Scientist: What surface does this minibinder cover on its target, an ASCH domain-containing protein from Alphaproteobacteria?

The target sequence is: MPITSESKLHQADVTDVSSLPDRGLMIREPWISQILMKRKLWELRGTATKIRGRLALIRSGSGLILGECKLDDCLGPIGFETLIETGALSAIEREEIEHGGRAPYVKADGVTSKTFAWVVSSPILYPRPIAYNHPSGAITFVDLTRPGVIRCTEASSSRPETPMERFQQPLLL

The starting binder, 68 residues long, is: MNEYYKKLTPEEQKEFDKLYKKEVAEFLKNLNPEAMGVSEEEAIGLAEHLVDIIVYEETKEKFEKVKQ

A model of the two together, with the target as the first chain:
């Protein structure tokens, strides 16, 4: 029986969690799906960011990482005319902005834009969502490297623990 | 100021402002920059964006209940 590198690859696919980006970005539907389907390149926010690089994409409120992208740039503030002319927004989002007649995020005067485009690229939809433990008080970004945020199946016992085992200190074998 | 706020009486505006300040303070009190992987300054900047969107709208809803 010939053994090839193909058979090893089929046996070795155990975990994608070790390859996750260090940081997640929370995005609500439908915008997270629009990014993952390559229908939206500008994620609009009311503030700038200096964060760059790979970001896991988290569906807000779900406890699920759906995929990843790269945060390449932050543009702004961006005015209404640029927003309706760009090809970087989803069609639904553009229609909403056109109906509103102004940029989505404006200063207290109700007119001056404070809308920023967080420019993303290279979306990857994961084959299955990855569950994570959302830390209390985290908004927008999540540090995925903190202990307990990503469930590490290798760090967990591979068998169920009984209450008696949990109290057995002499198992320091 | 938005249209909702402008239609409040001056007395209502004062009460709205008190409620809004309280809700913003609670939101900021619960902020966790370490869990976000950013500086405190960055976390506050991100939170200010959400204050304009989430906390203000929640304050409007609470204020309308108090008026009833």
């Amino acid at each position: 029986m010939p053994i090839t590198s193909e058979s090893k690859l089929h046996q070795a696919d155990v975990t994608d969690v070790s390859s996750l980006p260090d940081r997640g970005l929370m995005i609500r539907e439908p915008w997270i799906s629009q990014i993952l389907m390559k229908r939206k390149l500008w994620e609009l926010r009311g503030t700038a960011t200096k964060i760059r690089g790979r970001l896991a994409l988290i569906r807000s409120g779900s406890g699920l990482i759906l995929g990843e992208c790269k945060l390449d740039d932050c543009l702004g503030p961006i005015g209404f005319e640029t927003l309706i002319e760009t090809g970087a927004l989803s069609a639904i989002e553009r229609e909403e902005i056109e109906h509103g007649g102004r940029a989505p995020y404006v200063k207290a005067d109700g007119v001056t834009s404070k809308t920023f485009a967080w420019v993303v690229s290279s979306p990857i939809l994961y084959p299955r969502p990855i569950a994570y433990n959302h830390p209390s008080g985290a908004i927008t970004f999540v540090d995925l490297t903190r202990p307990g945020v990503i469930r590490c199946t290798e760090a967990s016992s591979s068998r169920p623990e009984t209450p008696m085992e949990r109290f057995q200190q002499p198992l320091l074998l | 100021m938005n249209e909702y706020y402008k239609k409040l009486t001056p007395e209502e505006q004062k009460e709205f402002d008190k409620l809004y300040k309280k809700e913003v303070a609670e939101f900021l009190k619960n902020l966790n920059p370490e869990a976000m992987g950013v500086s405190e300054e960055e976390a506050i900047g991100l939170a200010e964006h959400l204050v304009d969107i989430i906390v203000y709208e929640e304050t409007k809803e609470k204020f309308e209940k108090v008026k009833q």

Colleague: It covers mostly loops and strands. The binder's second helix, third helix and the loop between them gather around target Ile139, and the third helix continues toward target Tyr105 and Lys114. All structures and effects on binding here are computed, so they are presumably reasonable guesses, but none is measured.

Scientist: The first trial gives the binder isoleucine in place of Val38 and alanine in place of Gly45. What happens?

Colleague: It ranks far lower than the start. Loop residue Val38 originally brushes target Ile51 and Phe141, and Gly45 in the third helix grazes target Thr47. The variant has no reliable placement. Both swaps add bulk, so crowding is possible, but neither can be singled out.

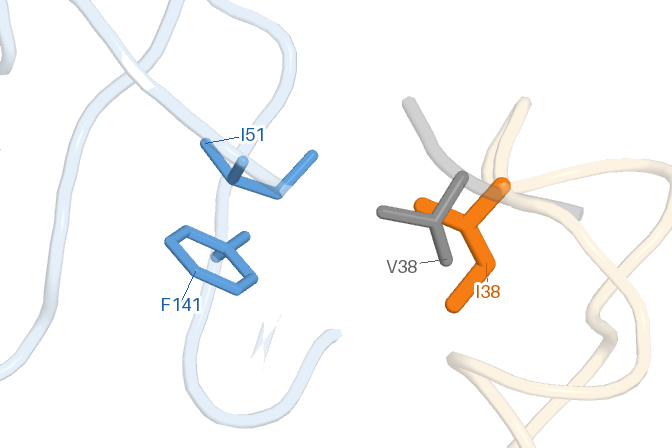
Isoleucine in place of binder Val38 near target Ile51 and Phe141, with the old side chain gray, the new one orange and target residues blue. In every panel, a dashed line is a polar contact in that particular model; the description keeps to bonds found in a majority of the models.

Scientist: What about arginine in place of Leu46?

Colleague: That is expected to hurt badly. From the third helix, Leu46 rests against target Trp118, Thr140 and Phe141, and with arginine no dependable complex emerges. A long, charged side chain probably fits poorly in this largely aromatic patch.

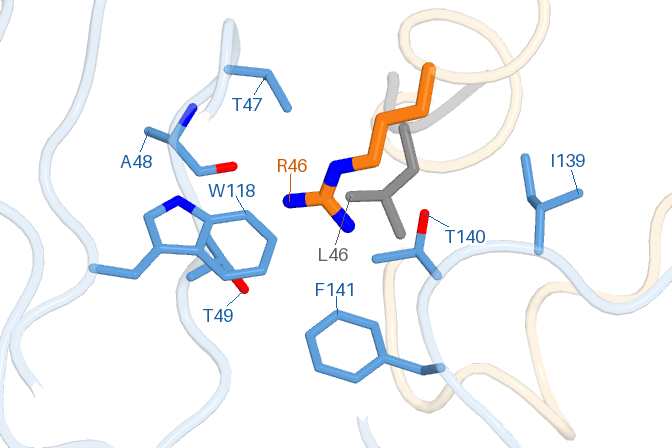
Arginine in place of binder Leu46, with target Trp118, Thr140 and Phe141.

Scientist: And asparagine in place of Ala35, phenylalanine in place of Leu50 and leucine in place of Asp52?

Colleague: The predicted effect is strongly negative. In the starting loop, Ala35 lies against target Pro135 and shares a backbone hydrogen bond with target Asp143. On the third helix, Leu50 meets target Ile139 and Asp52 forms a salt bridge with target Lys114. Lost charge pairing or added bulk could be responsible, but the variant's position is too uncertain to tell.

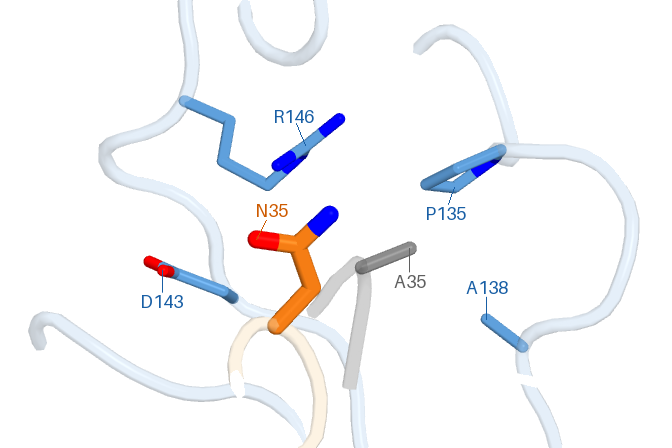
Asparagine in place of binder Ala35, with target Pro135, Asp143 and Arg146.

Scientist: How does the binder fare with aspartate in place of Phe27, phenylalanine in place of Glu34 and isoleucine in place of Ala35?

Colleague: It ranks far lower, with no trustworthy arrangement on the target. Phe27 in the second helix originally covers target Ile139, a nonpolar partner ill suited to aspartate. Loop residue Glu34 makes a salt bridge with target Arg146, which phenylalanine cannot do, and isoleucine might crowd target Pro135. Any of these could contribute.

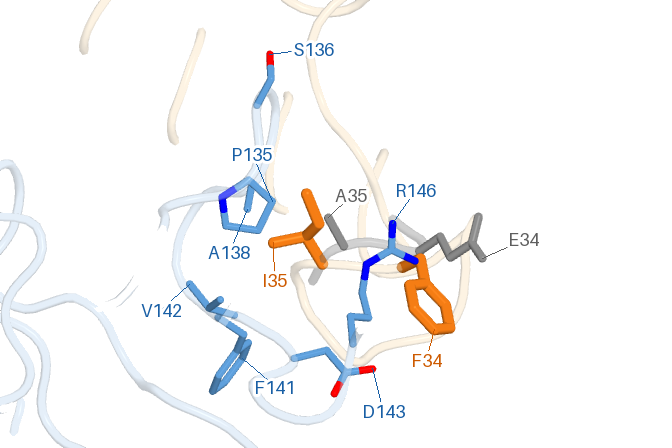
Isoleucine in place of binder Ala35 and phenylalanine in place of binder Glu34, with target Pro135, Asp143 and Arg146.

Scientist: What comes of valine in place of Ala35 with isoleucine in place of Leu46?

Colleague: The pair is expected to hurt. Val35 keeps alanine's contacts and adds target Ala138 and Arg146. Ile46 retains target Thr140 and Phe141 but trades Trp118 for Ile139. Elsewhere, binder Val38 settles against target Phe141, while binder Asn32 loses its hydrogen bond to the backbone of target Ser136. Both new side chains branch close to the backbone, which may distort the fit despite the added contacts.

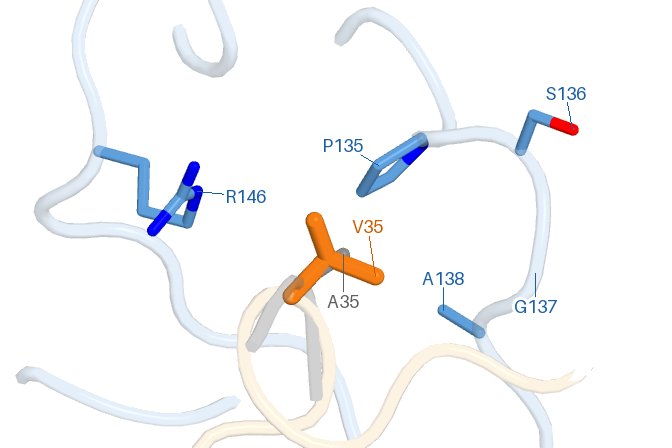
Valine in place of binder Ala35, with target Pro135, Ala138 and Arg146.

Scientist: And leucine in place of Glu34, alone?

Colleague: It ranks far lower, so the start remains the best design so far. Leucine cannot keep the salt bridge to target Arg146, and the binder finds no convincing position. That suggests this loop site needs an acidic, or at least polar, side chain.

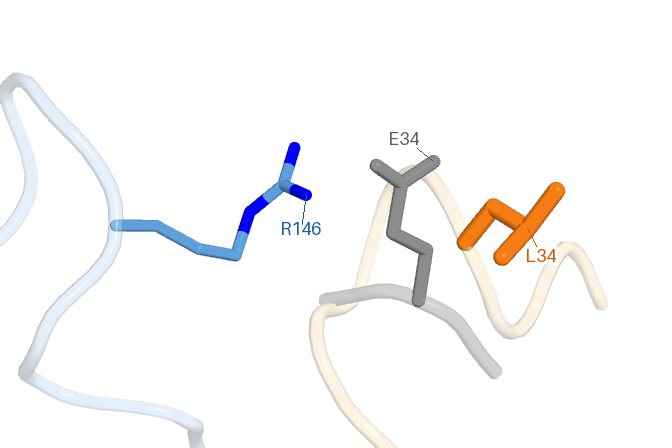
Leucine in place of binder Glu34, with target Arg146.

Scientist: What does histidine in place of Leu50 do?

Colleague: The predicted effect is positive, and this becomes the best design so far. Histidine lies against target Ile139 just as leucine does, so the contacts don't explain the gain. Its polar ring may suit the neighboring target Thr140.

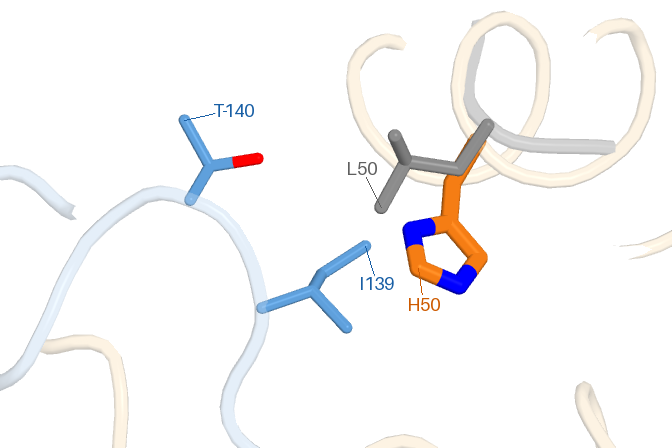
Histidine in place of binder Leu50, with target Ile139 and Thr140.

Scientist: With His50 carried forward, what about serine in place of Asn2?

Colleague: The ranking is essentially unchanged, and the swap isn't kept. Near the binder's amino terminus, Asn2 has no consistent partner, while serine grazes target Val106. The binder also shifts: its His50 contacts target Gln168 and hydrogen-bonds to that residue's backbone, and its Ile53 meets target Pro170. These additions bring no evident benefit.

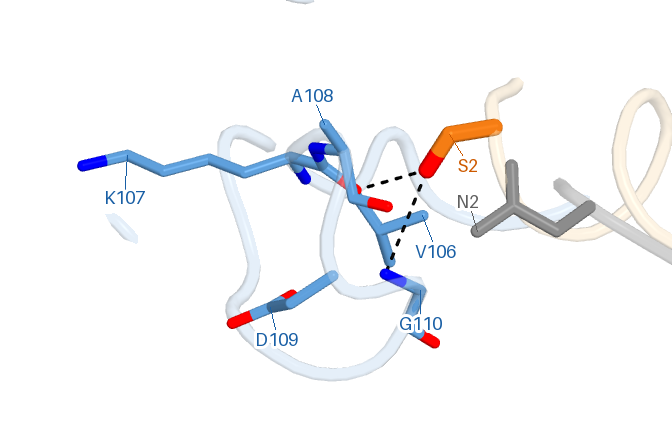
Serine in place of binder Asn2, with target Val106 and Lys107.

Scientist: How about glycine in place of Ala35 and proline in place of Glu42?

Colleague: Together they are expected to hurt greatly, and no clear docking remains. Glycine removes the methyl group beside target Pro135 and may loosen the loop. Glu42 lightly touches target Thr49, Lys50 and Ile51 from the third helix, where proline could disturb the backbone. The trial doesn't separate these effects.

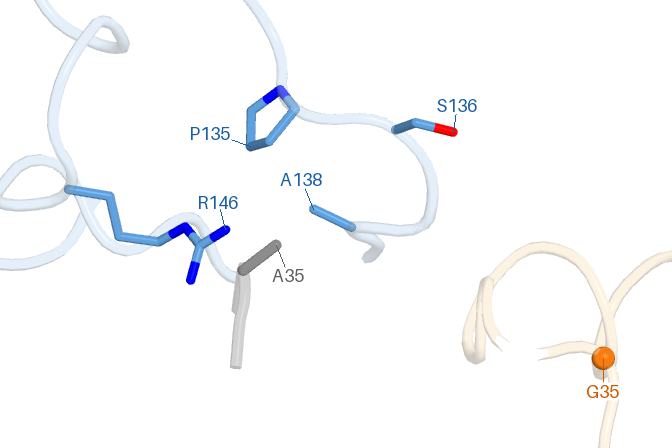
Glycine in place of binder Ala35, with target Pro135, Ala138 and Arg146.

Scientist: And arginine in place of Met1 with aspartate in place of Glu34?

Colleague: The predicted effect is about neutral, and neither is kept. Terminal Met1 has no stable contact, and arginine only skims target Arg102. In the best design so far, Glu34 just brushes target Asp143 and Arg146, and aspartate does likewise. Retaining the negative charge may be why the shorter side chain is tolerated.

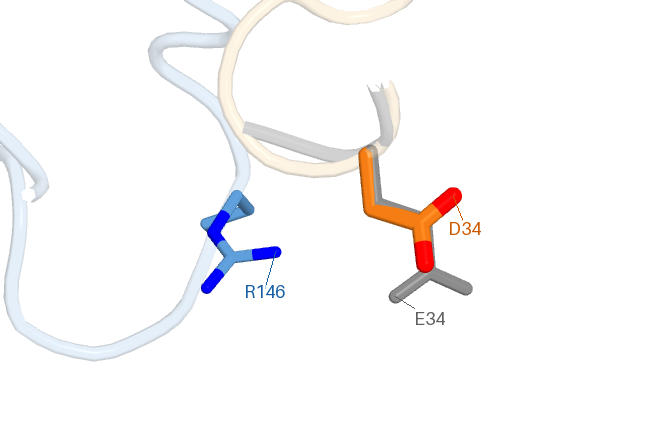
Aspartate in place of binder Glu34, with target Arg146.

Scientist: What happens with asparagine in place of Glu42?

Colleague: The design ranks far lower and cannot be placed with confidence. Glutamate's faint contacts with target Thr49, Lys50 and Ile51 don't account for so large a drop. Its reach, its charge near that lysine or its greater tendency to form a helix may matter.

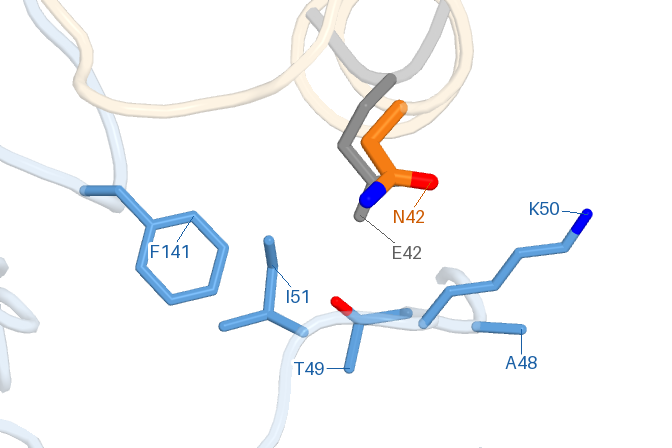
Asparagine in place of binder Glu42, with target Thr49, Lys50 and Ile51.

Scientist: And phenylalanine in place of Leu31?

Colleague: Here the predicted effect is negative. Either loop residue leans on target Ile139. Binder Phe27 gains target Met164, and binder Glu42 gains target Thr49 and a hydrogen bond to the backbone of target Lys50. Those gains leave the decline unexplained, though the rigid ring may fit less comfortably than leucine.

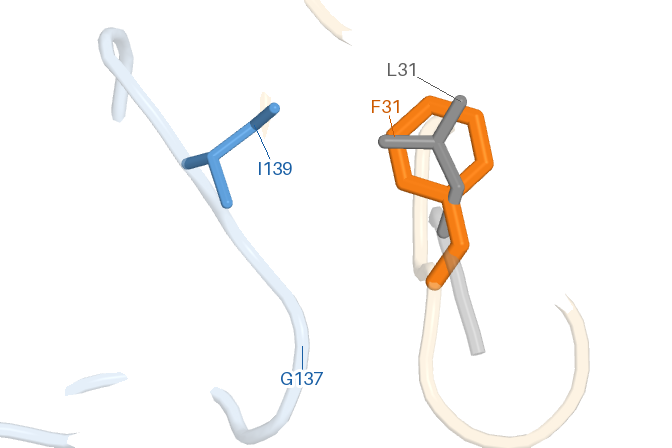
Phenylalanine in place of binder Leu31, with target Gly137 and Ile139.

Scientist: What about glutamine in place of Phe27, tyrosine in place of His49 and methionine in place of Ile54?

Colleague: That combination is expected to hurt severely. Beforehand, Phe27 contacts target Ile139, while on the third helix His49 lies against target Gly46 and Tyr105 and Ile54 has no regular partner. Afterward, the placement is unreliable. Glutamine may give up nonpolar packing, or tyrosine may be too large, but the cause isn't isolated.

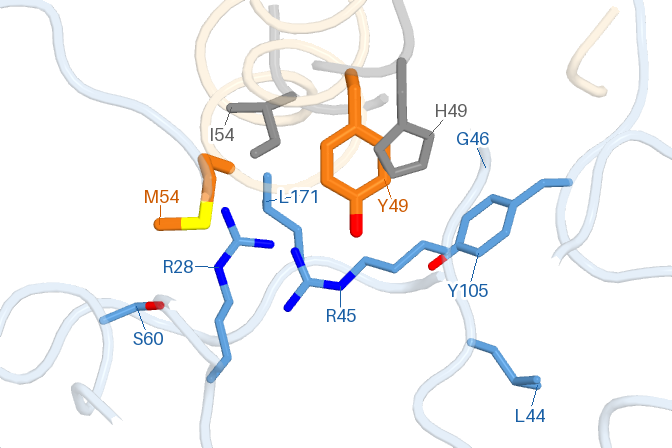
Tyrosine in place of binder His49 and methionine in place of binder Ile54, with target Arg28, Gly46 and Tyr105.

Scientist: How do leucine in place of Val24 and histidine in place of Leu46 fare?

Colleague: The design ranks higher, and both swaps join His50 in the best design so far. Neither residue at position 24, in the second helix, makes lasting target contact. His46 keeps target Trp118, Thr140 and Phe141 and adds Thr47 and Ile139. As the binder shifts, its Met1 gains a backbone hydrogen bond with target Lys107, its Glu42 meets target Thr49, and its His49 meets target Arg45. A compact polar ring plausibly suits this mix of aromatics and threonines, although Leu24 could contribute from within the binder.

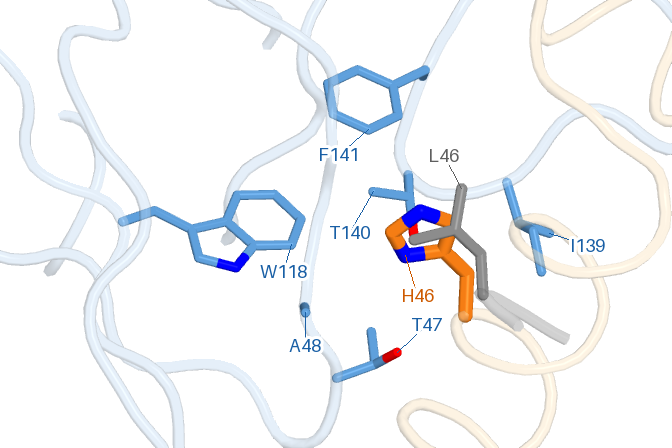
Histidine in place of binder Leu46, with target Thr47, Trp118, Thr140 and Phe141.

Scientist: And serine in place of Asn2, serine in place of Ala43 and leucine in place of His50?

Colleague: These are expected to help, and all three carry forward. Asn2 by now contacts target Gly101 and hydrogen-bonds to its backbone, whereas Ser2 only brushes target Gly101, Arg102, Pro104 and Val106. Position 43, in the third helix, grazes target Ile139 either way. Leu50 keeps that isoleucine but gives up histidine's hydrogen bond to target Thr140. Binder Glu42 gains a hydrogen bond to the backbone of target Lys50, while binder Met1 and His46 lose target Lys107 and Ile139, respectively. These exchanges don't clearly explain the gain, or show that leucine itself helps.

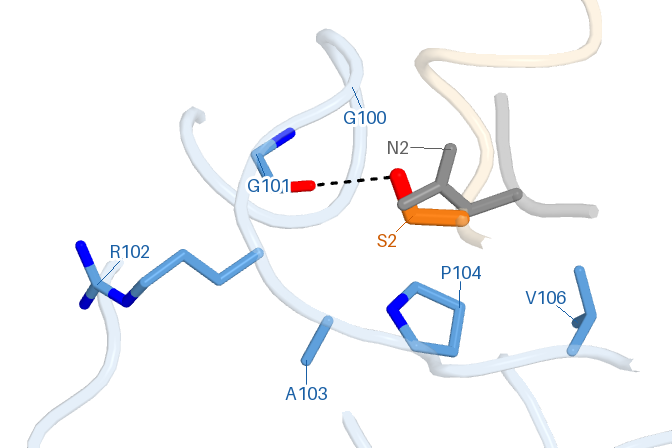
Serine in place of binder Asn2, with target Gly101, Arg102, Pro104 and Val106.

Scientist: What about asparagine in place of Glu3, histidine in place of Phe27 and glutamine in place of Glu42?

Colleague: That ranks lower, so none is kept. Glu3 in the first helix rests on target Pro104 and Phe27 on target Ile139, but neither replacement holds a steady contact. Glu42 hydrogen-bonds to target Thr49 and the backbone of target Lys50, whereas glutamine merely grazes the lysine. Binder Tyr56 also loses target Arg102. The decline may reflect several of these losses.

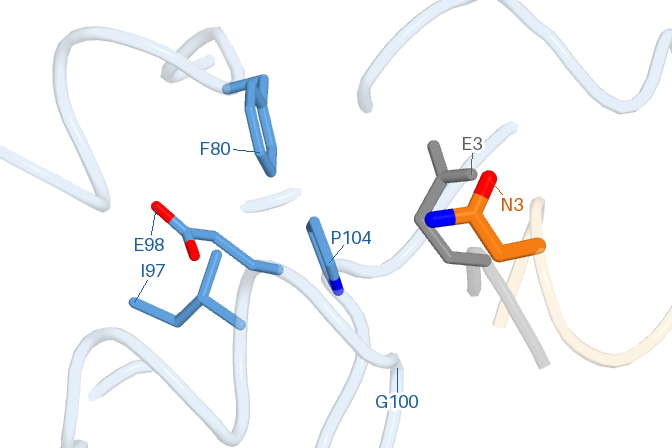
Asparagine in place of binder Glu3, with target Glu98, Gly100 and Pro104.

Scientist: Which design is best overall?

Colleague: The one with serine in place of Asn2, leucine in place of Val24, serine in place of Ala43 and histidine in place of Leu46. It ranks far higher than the start, with a confidently predicted interface.

Its sequence is: MSEYYKKLTPEEQKEFDKLYKKELAEFLKNLNPEAMGVSEEESIGHAEHLVDIIVYEETKEKFEKVKQ

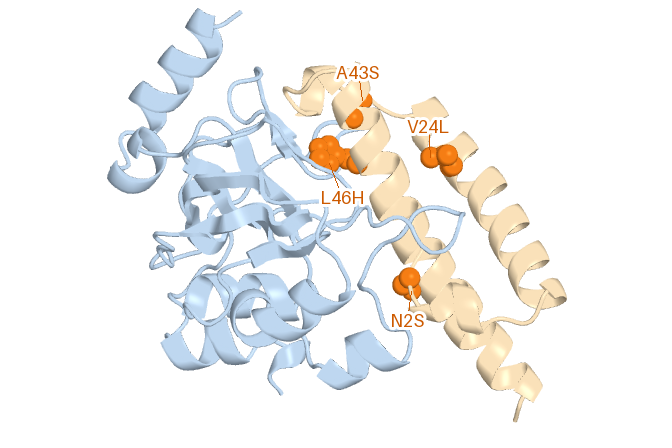
The whole final complex, with the target pale blue, the binder pale orange and side chains that differ from the start as orange spheres.

Scientist: So what does this target want from a binder?

Colleague: The predictions favor nonpolar cover for target Ile139, supplied by binder Phe27, Leu31, Met36 and Leu50, though histidine also serves at 50. They favor histidine at binder position 46, tested alongside Leu24, against target Trp118, Thr140 and Phe141, with binder His49 beside target Gly46 and Tyr105. In the binder's loop, Asn32, a small Ala35 and Gly37 provide hydrogen bonds through their backbones.

Acidic binder residues are favored too: glutamate or aspartate at 34 near target Arg146, and glutamate at 42 beside target Thr49 and Lys50. Binder Asp52 and Glu57 form modelled salt bridges with target Lys114 and Arg28, though neither is tested alone.

In the binder, the predictions argue against arginine at 46, leucine at 34, asparagine at 42 and phenylalanine at 31. Every design replacing Phe27 or Ala35 also ranks lower, although always with other swaps present.